Redesigning a minibinder for a YlbF family regulator

The target was a YlbF family regulator from Bacillota, or possibly one domain of it.

Target sequence: MFFEFKEGSFLALIEKAKELGREIKNSSEYQDLKKKEQGLSDDPEAKEILEQVQQVQQQLESAQNMGMQPDQEQINQFNELRQQMHQNDTVSAFAQAQQDLNELMKQVNQAITDGIEEASEDTE

Starting minibinder: MSEREKKEAKEIFELLREINQILREFKEAGGKNAAYYMGRFEAVASRLERLLEEIKKRPQSEKSESIVDYAEFSLELGEMFLTFLIRHPN

Nothing here was measured, and every structure and outcome is a computational prediction.

The first design made the mutation Y70F in the binder's third helix. Tyr70 rested against the target's Leu60 and Phe78 and formed hydrogen bonds with its Gln64 and, through a backbone contact, Asn79. Predicted affinity stayed about the same, so the starting design remained the current lead. Phenylalanine gave up the Gln64 bond but kept the other contacts and added Pro70 and Ile75 of the target, which suggests the hydroxyl was dispensable.

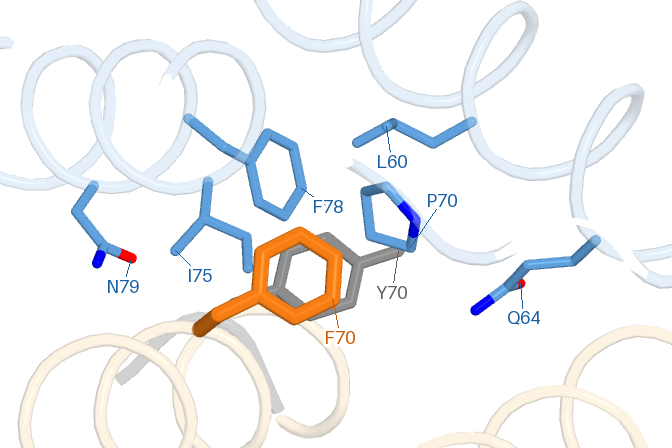
Y70F near the target's Leu60, Gln64 and Phe78, with the old side chain in gray, the new one in orange and target residues in blue. Throughout, dashed lines are the polar contacts of just the one model drawn; the description keeps to bonds found in a majority of the models.

Y70V replaced the same tyrosine, and its ring against the target's Leu60 and Phe78, with a short, branched side chain. This was a poorer predicted binder and was dropped. Valine touched the target's Ile75 and Phe78 but lost Leu60 and both hydrogen bonds. It was probably too short to span this hydrophobic patch.

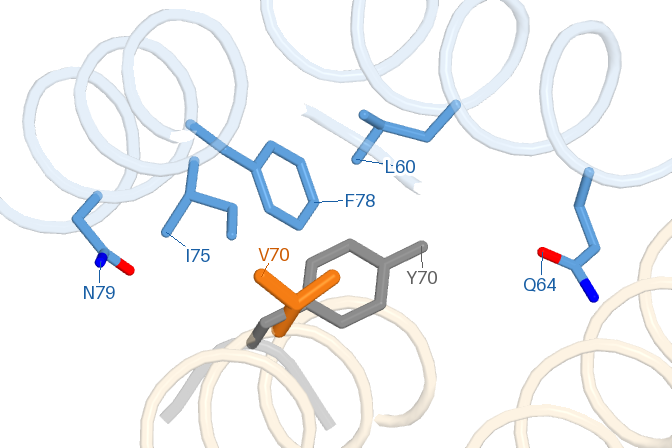
Y70V with the target's Leu60, Ile75 and Phe78.

Farther along the third helix, T83H changed a threonine that hydrogen bonded to the target's Gln98 and Asn102. No real change in affinity was expected, and the mutation was not kept. Histidine retained only the Asn102 bond, while the binder's Ser66 found new hydrogen bonds to the target's Asn76 and Asn79. The loss and gains may have canceled out.

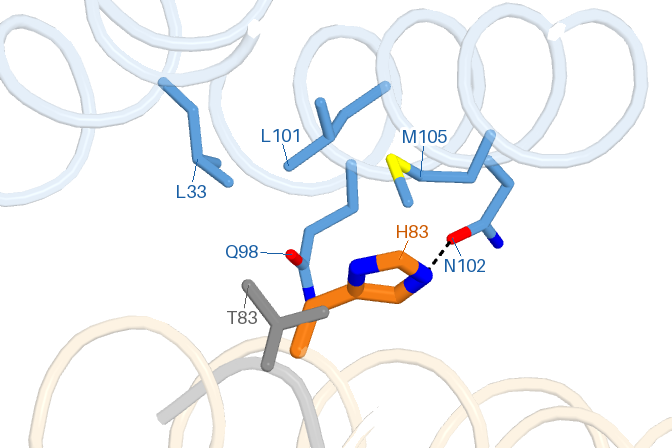
T83H beside Gln98 and Asn102 of the target.

In the first helix, F13Q removed a ring that lay against the target's Gln64, Gln69 and Pro70. The design was predicted to bind about as well as the current lead, which stayed in place. Glutamine touched only Gln69, so the ring's other contacts apparently contributed little.

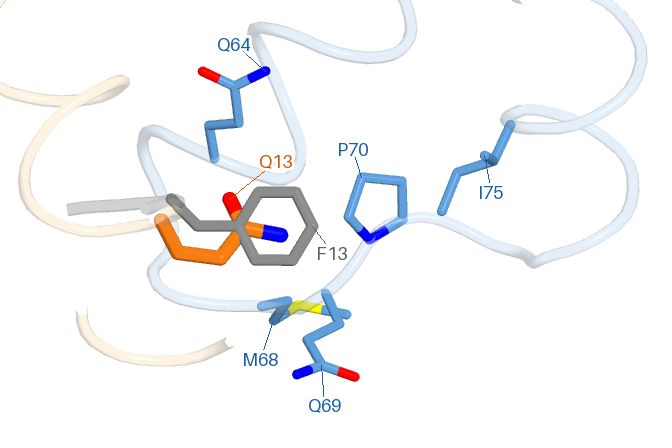
F13Q near the target's Gln64, Gln69 and Pro70.

R87M came at the end of the third helix, where Arg87 leaned on the target's Tyr30 and formed a salt bridge with its Glu37. The mutation was expected to enhance affinity, and this design became the current lead. Methionine gave up the salt bridge, stayed against Tyr30 and reached the target's Leu33 and Leu101. The binder's Met80 also gained contacts with the target's Ala95 and Gln98. Tucking a nonpolar chain among leucines was probably worth more than an ion pair that had to compete with water.

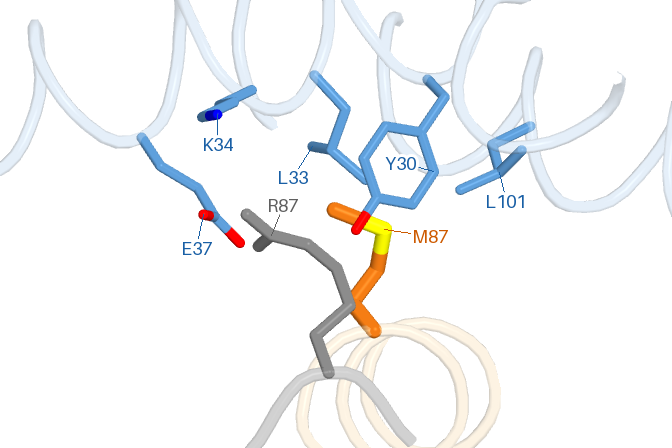
R87M among the target's Tyr30, Leu33, Glu37 and Leu101.

The next design combined E76R+L77Y in the middle of the third helix. Glu76 had a salt bridge to the target's Arg82 and a hydrogen bond to its His86, while Leu77 nestled against the target's Val53, Gln57, Phe78 and Met85. It was a much poorer predicted binder and was discarded. Arg76 lost both polar interactions and sat near the like charge of the target's Lys106, and Tyr77 kept only Gln57. The binder's Glu42 lost its salt bridge to Lys106 too. Charge repulsion and a poorly fitting ring were both plausible causes, but this design could not separate them.

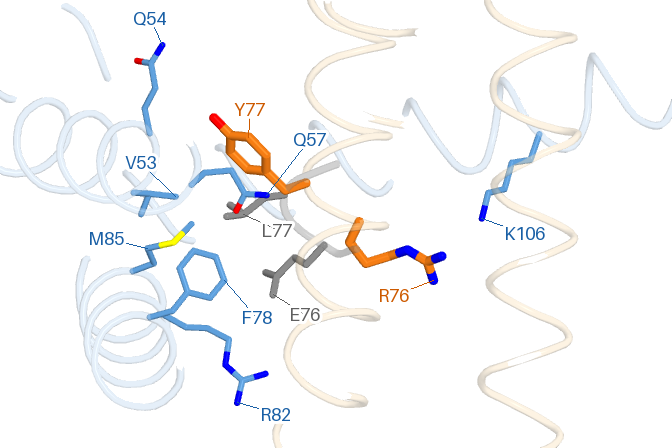
E76R+L77Y with the target's Val53, Gln57, Phe78, Arg82 and Lys106.

Back in the first helix, N20R altered an asparagine that touched the target's Glu61 and hydrogen bonded to its Gln64. The result was a better predicted binder, and it became the current lead, now carrying R87M+N20R. Arginine preserved both contacts and added a salt bridge to Glu61. Its length and positive charge likely suited this acidic, polar spot.

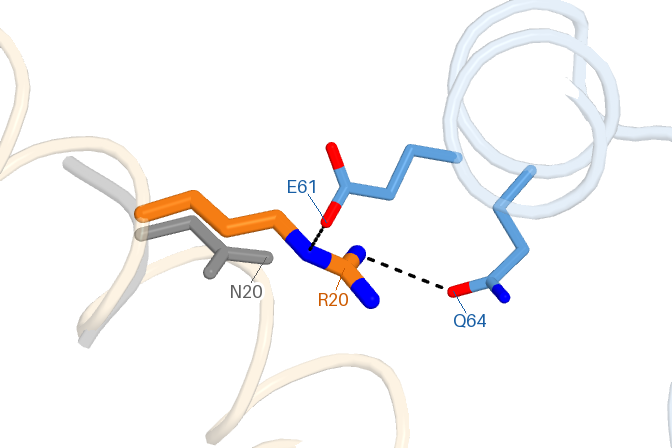
N20R beside the target's Glu61 and Gln64.

R20A+D69L removed that arginine, with its bonds to the target's Glu61 and Gln64, and replaced a third-helix aspartate that only grazed the target's Asn79 and Arg82. Together the mutations were expected to reduce affinity, and neither was kept. Ala20 sat against the target's Glu61, Gln64 and Asn65, with a backbone hydrogen bond to Asn65 but no salt bridge. Leu69 touched Asn79, while the binder's Ser66 and Tyr70 lost their backbone hydrogen bonds to that residue. Either mutation could have been responsible.

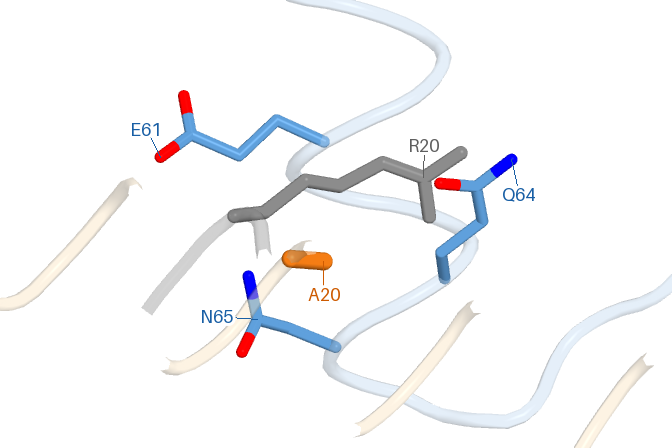
R20A near Glu61, Gln64 and Asn65 of the target.

E42Q+S66T changed a second-helix glutamate that formed a salt bridge with the target's Lys106, along with a third-helix serine bonded to the target's Gln72 and Asn79. This poorer predicted binder was set aside. Neutral Gln42 scarcely reached the target's Lys106 and Asn109. Thr66 kept the Asn79 backbone bond but traded the Gln72 bond for contact with the target's Ile75. Each mutation removed a polar interaction, and either loss might have mattered.

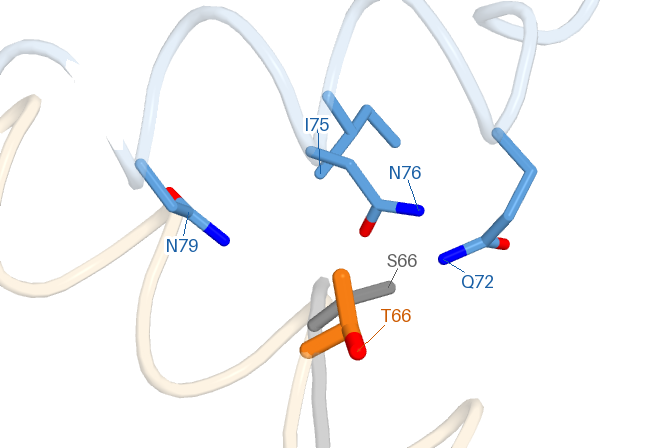
S66T with the target's Gln72, Ile75 and Asn79.

F73M replaced a third-helix ring that lay against the target's Val53, Phe78, Leu81, Arg82 and Met85. It was expected to reduce affinity sharply and went no further. Methionine kept Phe78, Arg82 and Met85 but not Val53 or Leu81. Elsewhere, the binder's Arg20 lost its salt bridge to the target's Glu61, and the binder's Glu76 lost its bond to the target's His86. The new side chain may have sat awkwardly and shifted the wider interface.

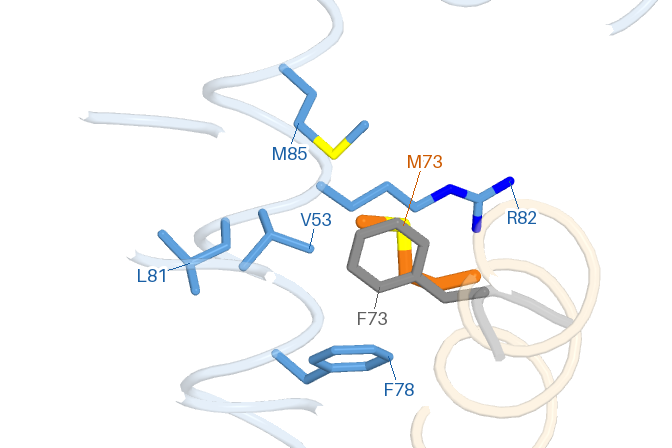
F73M among the target's Val53, Phe78, Leu81, Arg82 and Met85.

M87F put a ring where the binder's methionine touched the target's Tyr30, Leu33, Lys34 and Leu101. Predicted affinity hardly moved, so methionine stayed. Phenylalanine kept Tyr30 and Leu101 and exchanged the others for the target's Ile24 and Met105. This patch seemed to accept hydrophobic side chains of quite different shapes.

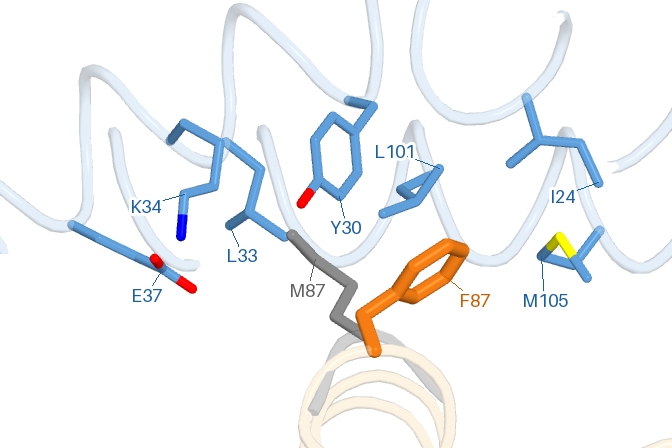
M87F with the target's Ile24, Tyr30, Leu33, Leu101 and Met105.

M80P changed a third-helix methionine that rested on the target's Phe94, Ala95 and Gln98. The design was a far poorer predicted binder and was rejected. It could not be placed on the target with confidence, so no new contacts could be read. Proline lacks the backbone NH that a helix uses for hydrogen bonding, and it probably distorted the main binding helix as well as removing methionine's packing.

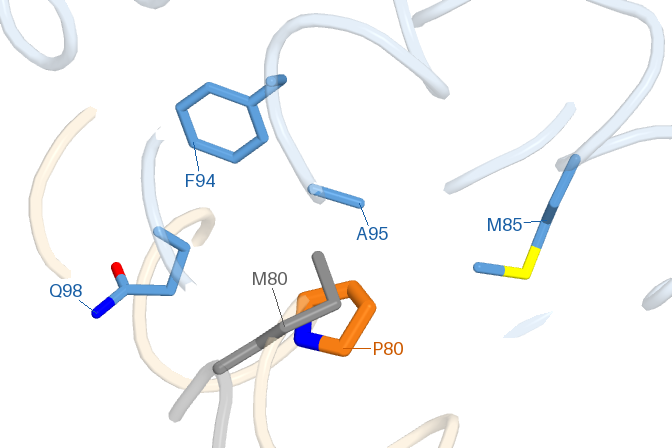
M80P and the target's Phe94, Ala95 and Gln98.

R20F exchanged the binder's arginine, bonded to the target's Glu61 and Gln64, for an aromatic ring. The mutation was expected to reduce affinity, so arginine was retained. Phenylalanine touched only the target's Leu60, and although the binder's Arg24 took up a salt bridge with Glu61, that did not appear to compensate. Position 20 seemed to favor a side chain able to hydrogen bond.

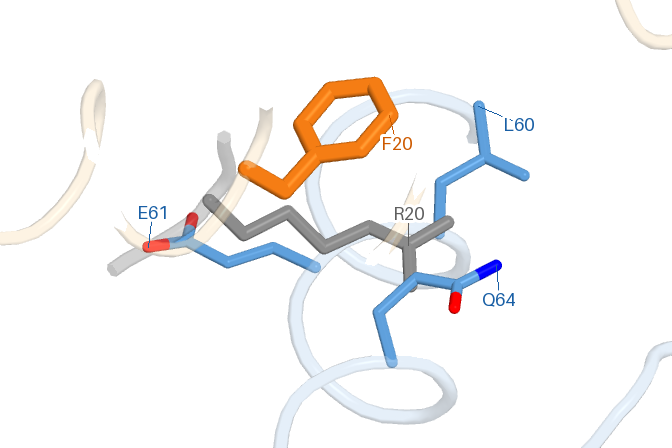
R20F near the target's Leu60, Glu61 and Gln64.

Y70L returned to the binder tyrosine that lay on the target's Leu60 and Phe78 and bonded to its Gln64 and Asn79. The design was neither a better nor a poorer predicted binder, and tyrosine stayed. Leucine touched the target's Leu60, Ile75 and Phe78 and kept the Asn79 backbone bond. Tyrosine, phenylalanine and leucine all held Leu60 and Asn79 where valine did not, so reach probably mattered more than aromaticity. The binder's Arg20 also lost its salt bridge here, while its Glu72 gained one with the target's Arg82.

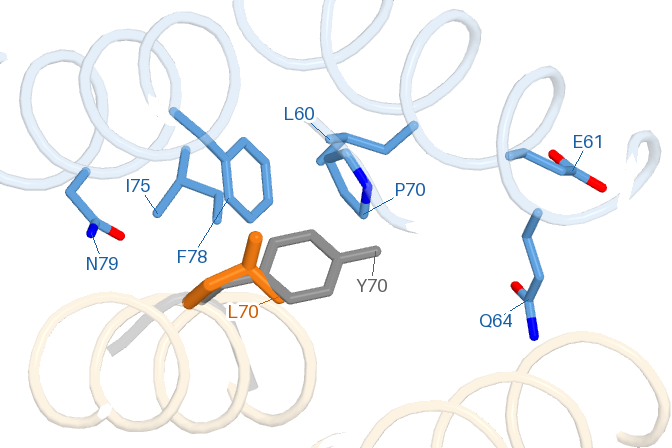
Y70L with the target's Leu60, Ile75, Phe78 and Asn79.

K63E reversed the charge of a lysine near the start of the third helix that just brushed the target's Gln72. It was expected to leave affinity essentially unchanged and was not adopted. Glutamate made equally slight contact, so charge probably mattered little at this edge of the interface.

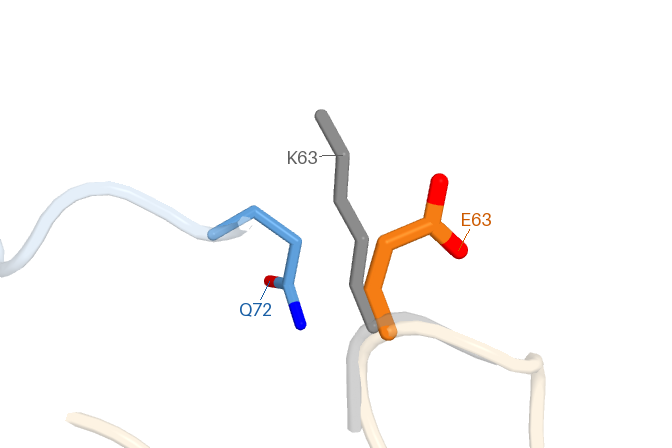
K63E beside the target's Gln72.

F73Y added a hydroxyl to the binder ring that met the target's Val53, Phe78, Leu81, Arg82 and Met85. Predicted affinity fell steeply, and the current lead was unchanged. Like methionine, tyrosine lost Val53 and Leu81, and the binder's Arg20 and Glu76 again lost their bonds to the target's Glu61 and His86. The largely nonpolar site may have had no comfortable place for a hydroxyl, forcing the binder to shift.

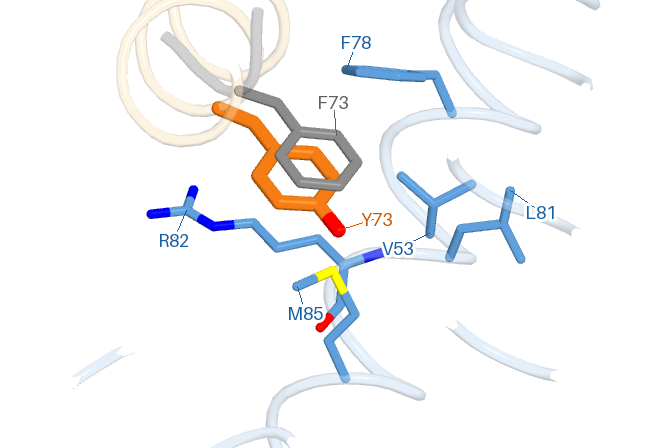
F73Y among the target's Val53, Phe78, Leu81 and Met85.

L77F enlarged the binder leucine that sat against the target's Val53, Phe78 and Met85. A large reduction in affinity was expected, so leucine was kept. Phenylalanine touched the target's Val53 and Gln57 but lost Phe78 and Met85, and the binder's Arg20 came away from the target's Glu61. Tyrosine at this position had also lost Phe78 and Met85, suggesting that a ring did not fit where leucine did.

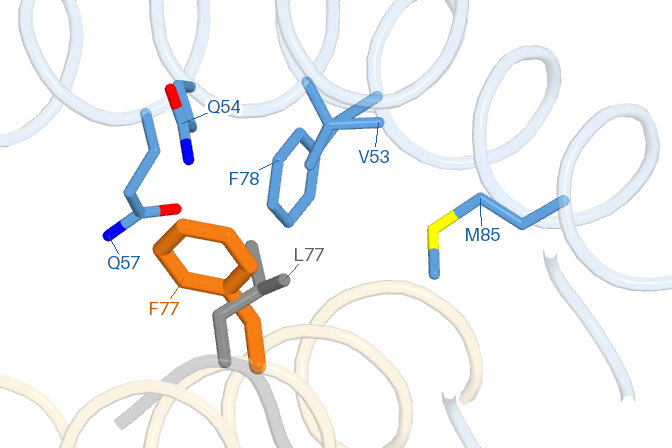
L77F with the target's Val53, Gln57, Phe78 and Met85.

F73G+T83V removed the binder ring lying against the target's Val53, Phe78, Leu81, Arg82 and Met85, and changed a threonine that now rested on the target's Gln98 and Leu101. This was a better predicted binder and became the current lead. Gly73 made only glancing contact with Phe78 and Arg82, while Val83 packed against Gln98, Leu101 and the target's Asn102. The binder's Leu77 regained the target's Gln57, and its Met80 regained a backbone hydrogen bond to Gln98.

Valine may have suited the neighborhood of Leu101, and glycine may have let the helix settle without an ill-fitting side chain. Neither mutation was tried alone, however, and the contacts did not explain why losing so much packing was tolerated.

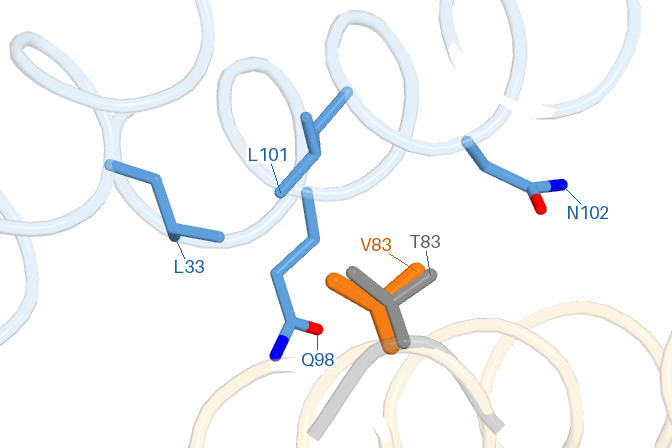
T83V beside the target's Gln98, Leu101 and Asn102.

That design, N20R+F73G+T83V+R87M, was the best overall. It was a far better predicted binder than the starting design, and its interface was modelled with confidence.

Final minibinder: MSEREKKEAKEIFELLREIRQILREFKEAGGKNAAYYMGRFEAVASRLERLLEEIKKRPQSEKSESIVDYAEGSLELGEMFLVFLIMHPN

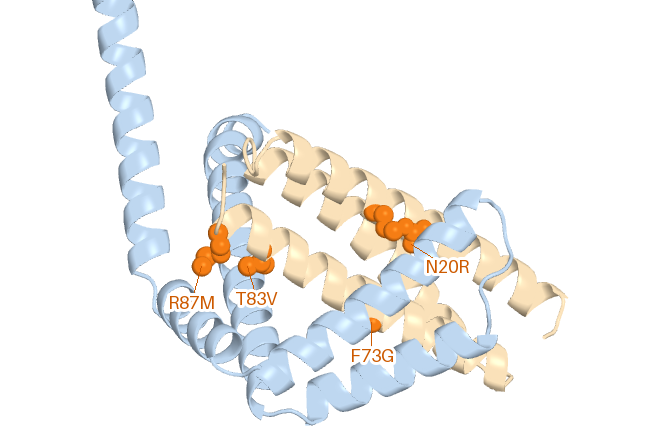
The final complex, with the target in pale blue, the binder in pale orange and side chains that differ from the start as orange spheres.

Against this target, the predictions favored a binder whose third helix laid well-fitted hydrophobic side chains along the surface. Position 70 needed enough reach for the target's Leu60 and Phe78, which tyrosine, phenylalanine and leucine supplied. Leucine suited position 77, against the target's Val53, Phe78 and Met85, and methionine at 80 covered the target's Phe94 and Gln98. At 87, methionine or phenylalanine against the target's Tyr30 and Leu101 was preferable to arginine. Valine at 83 and glycine at 73 were supported only as a pair.

Around that core, the predictions favored arginine at binder position 20, facing the target's Glu61 and Gln64, although its salt bridge was absent from the final model. They also supported keeping the binder's Glu76 opposite the target's Arg82 and His86, its Glu42 by the target's Lys106 and its Ser66 by the target's Gln72, though these were changed only in double mutants. Binder positions 13 and 63 tolerated the mutations tried. The choices to avoid, by prediction, were proline at 80, aromatic rings at 77 or 20, valine at 70, and methionine or tyrosine at 73.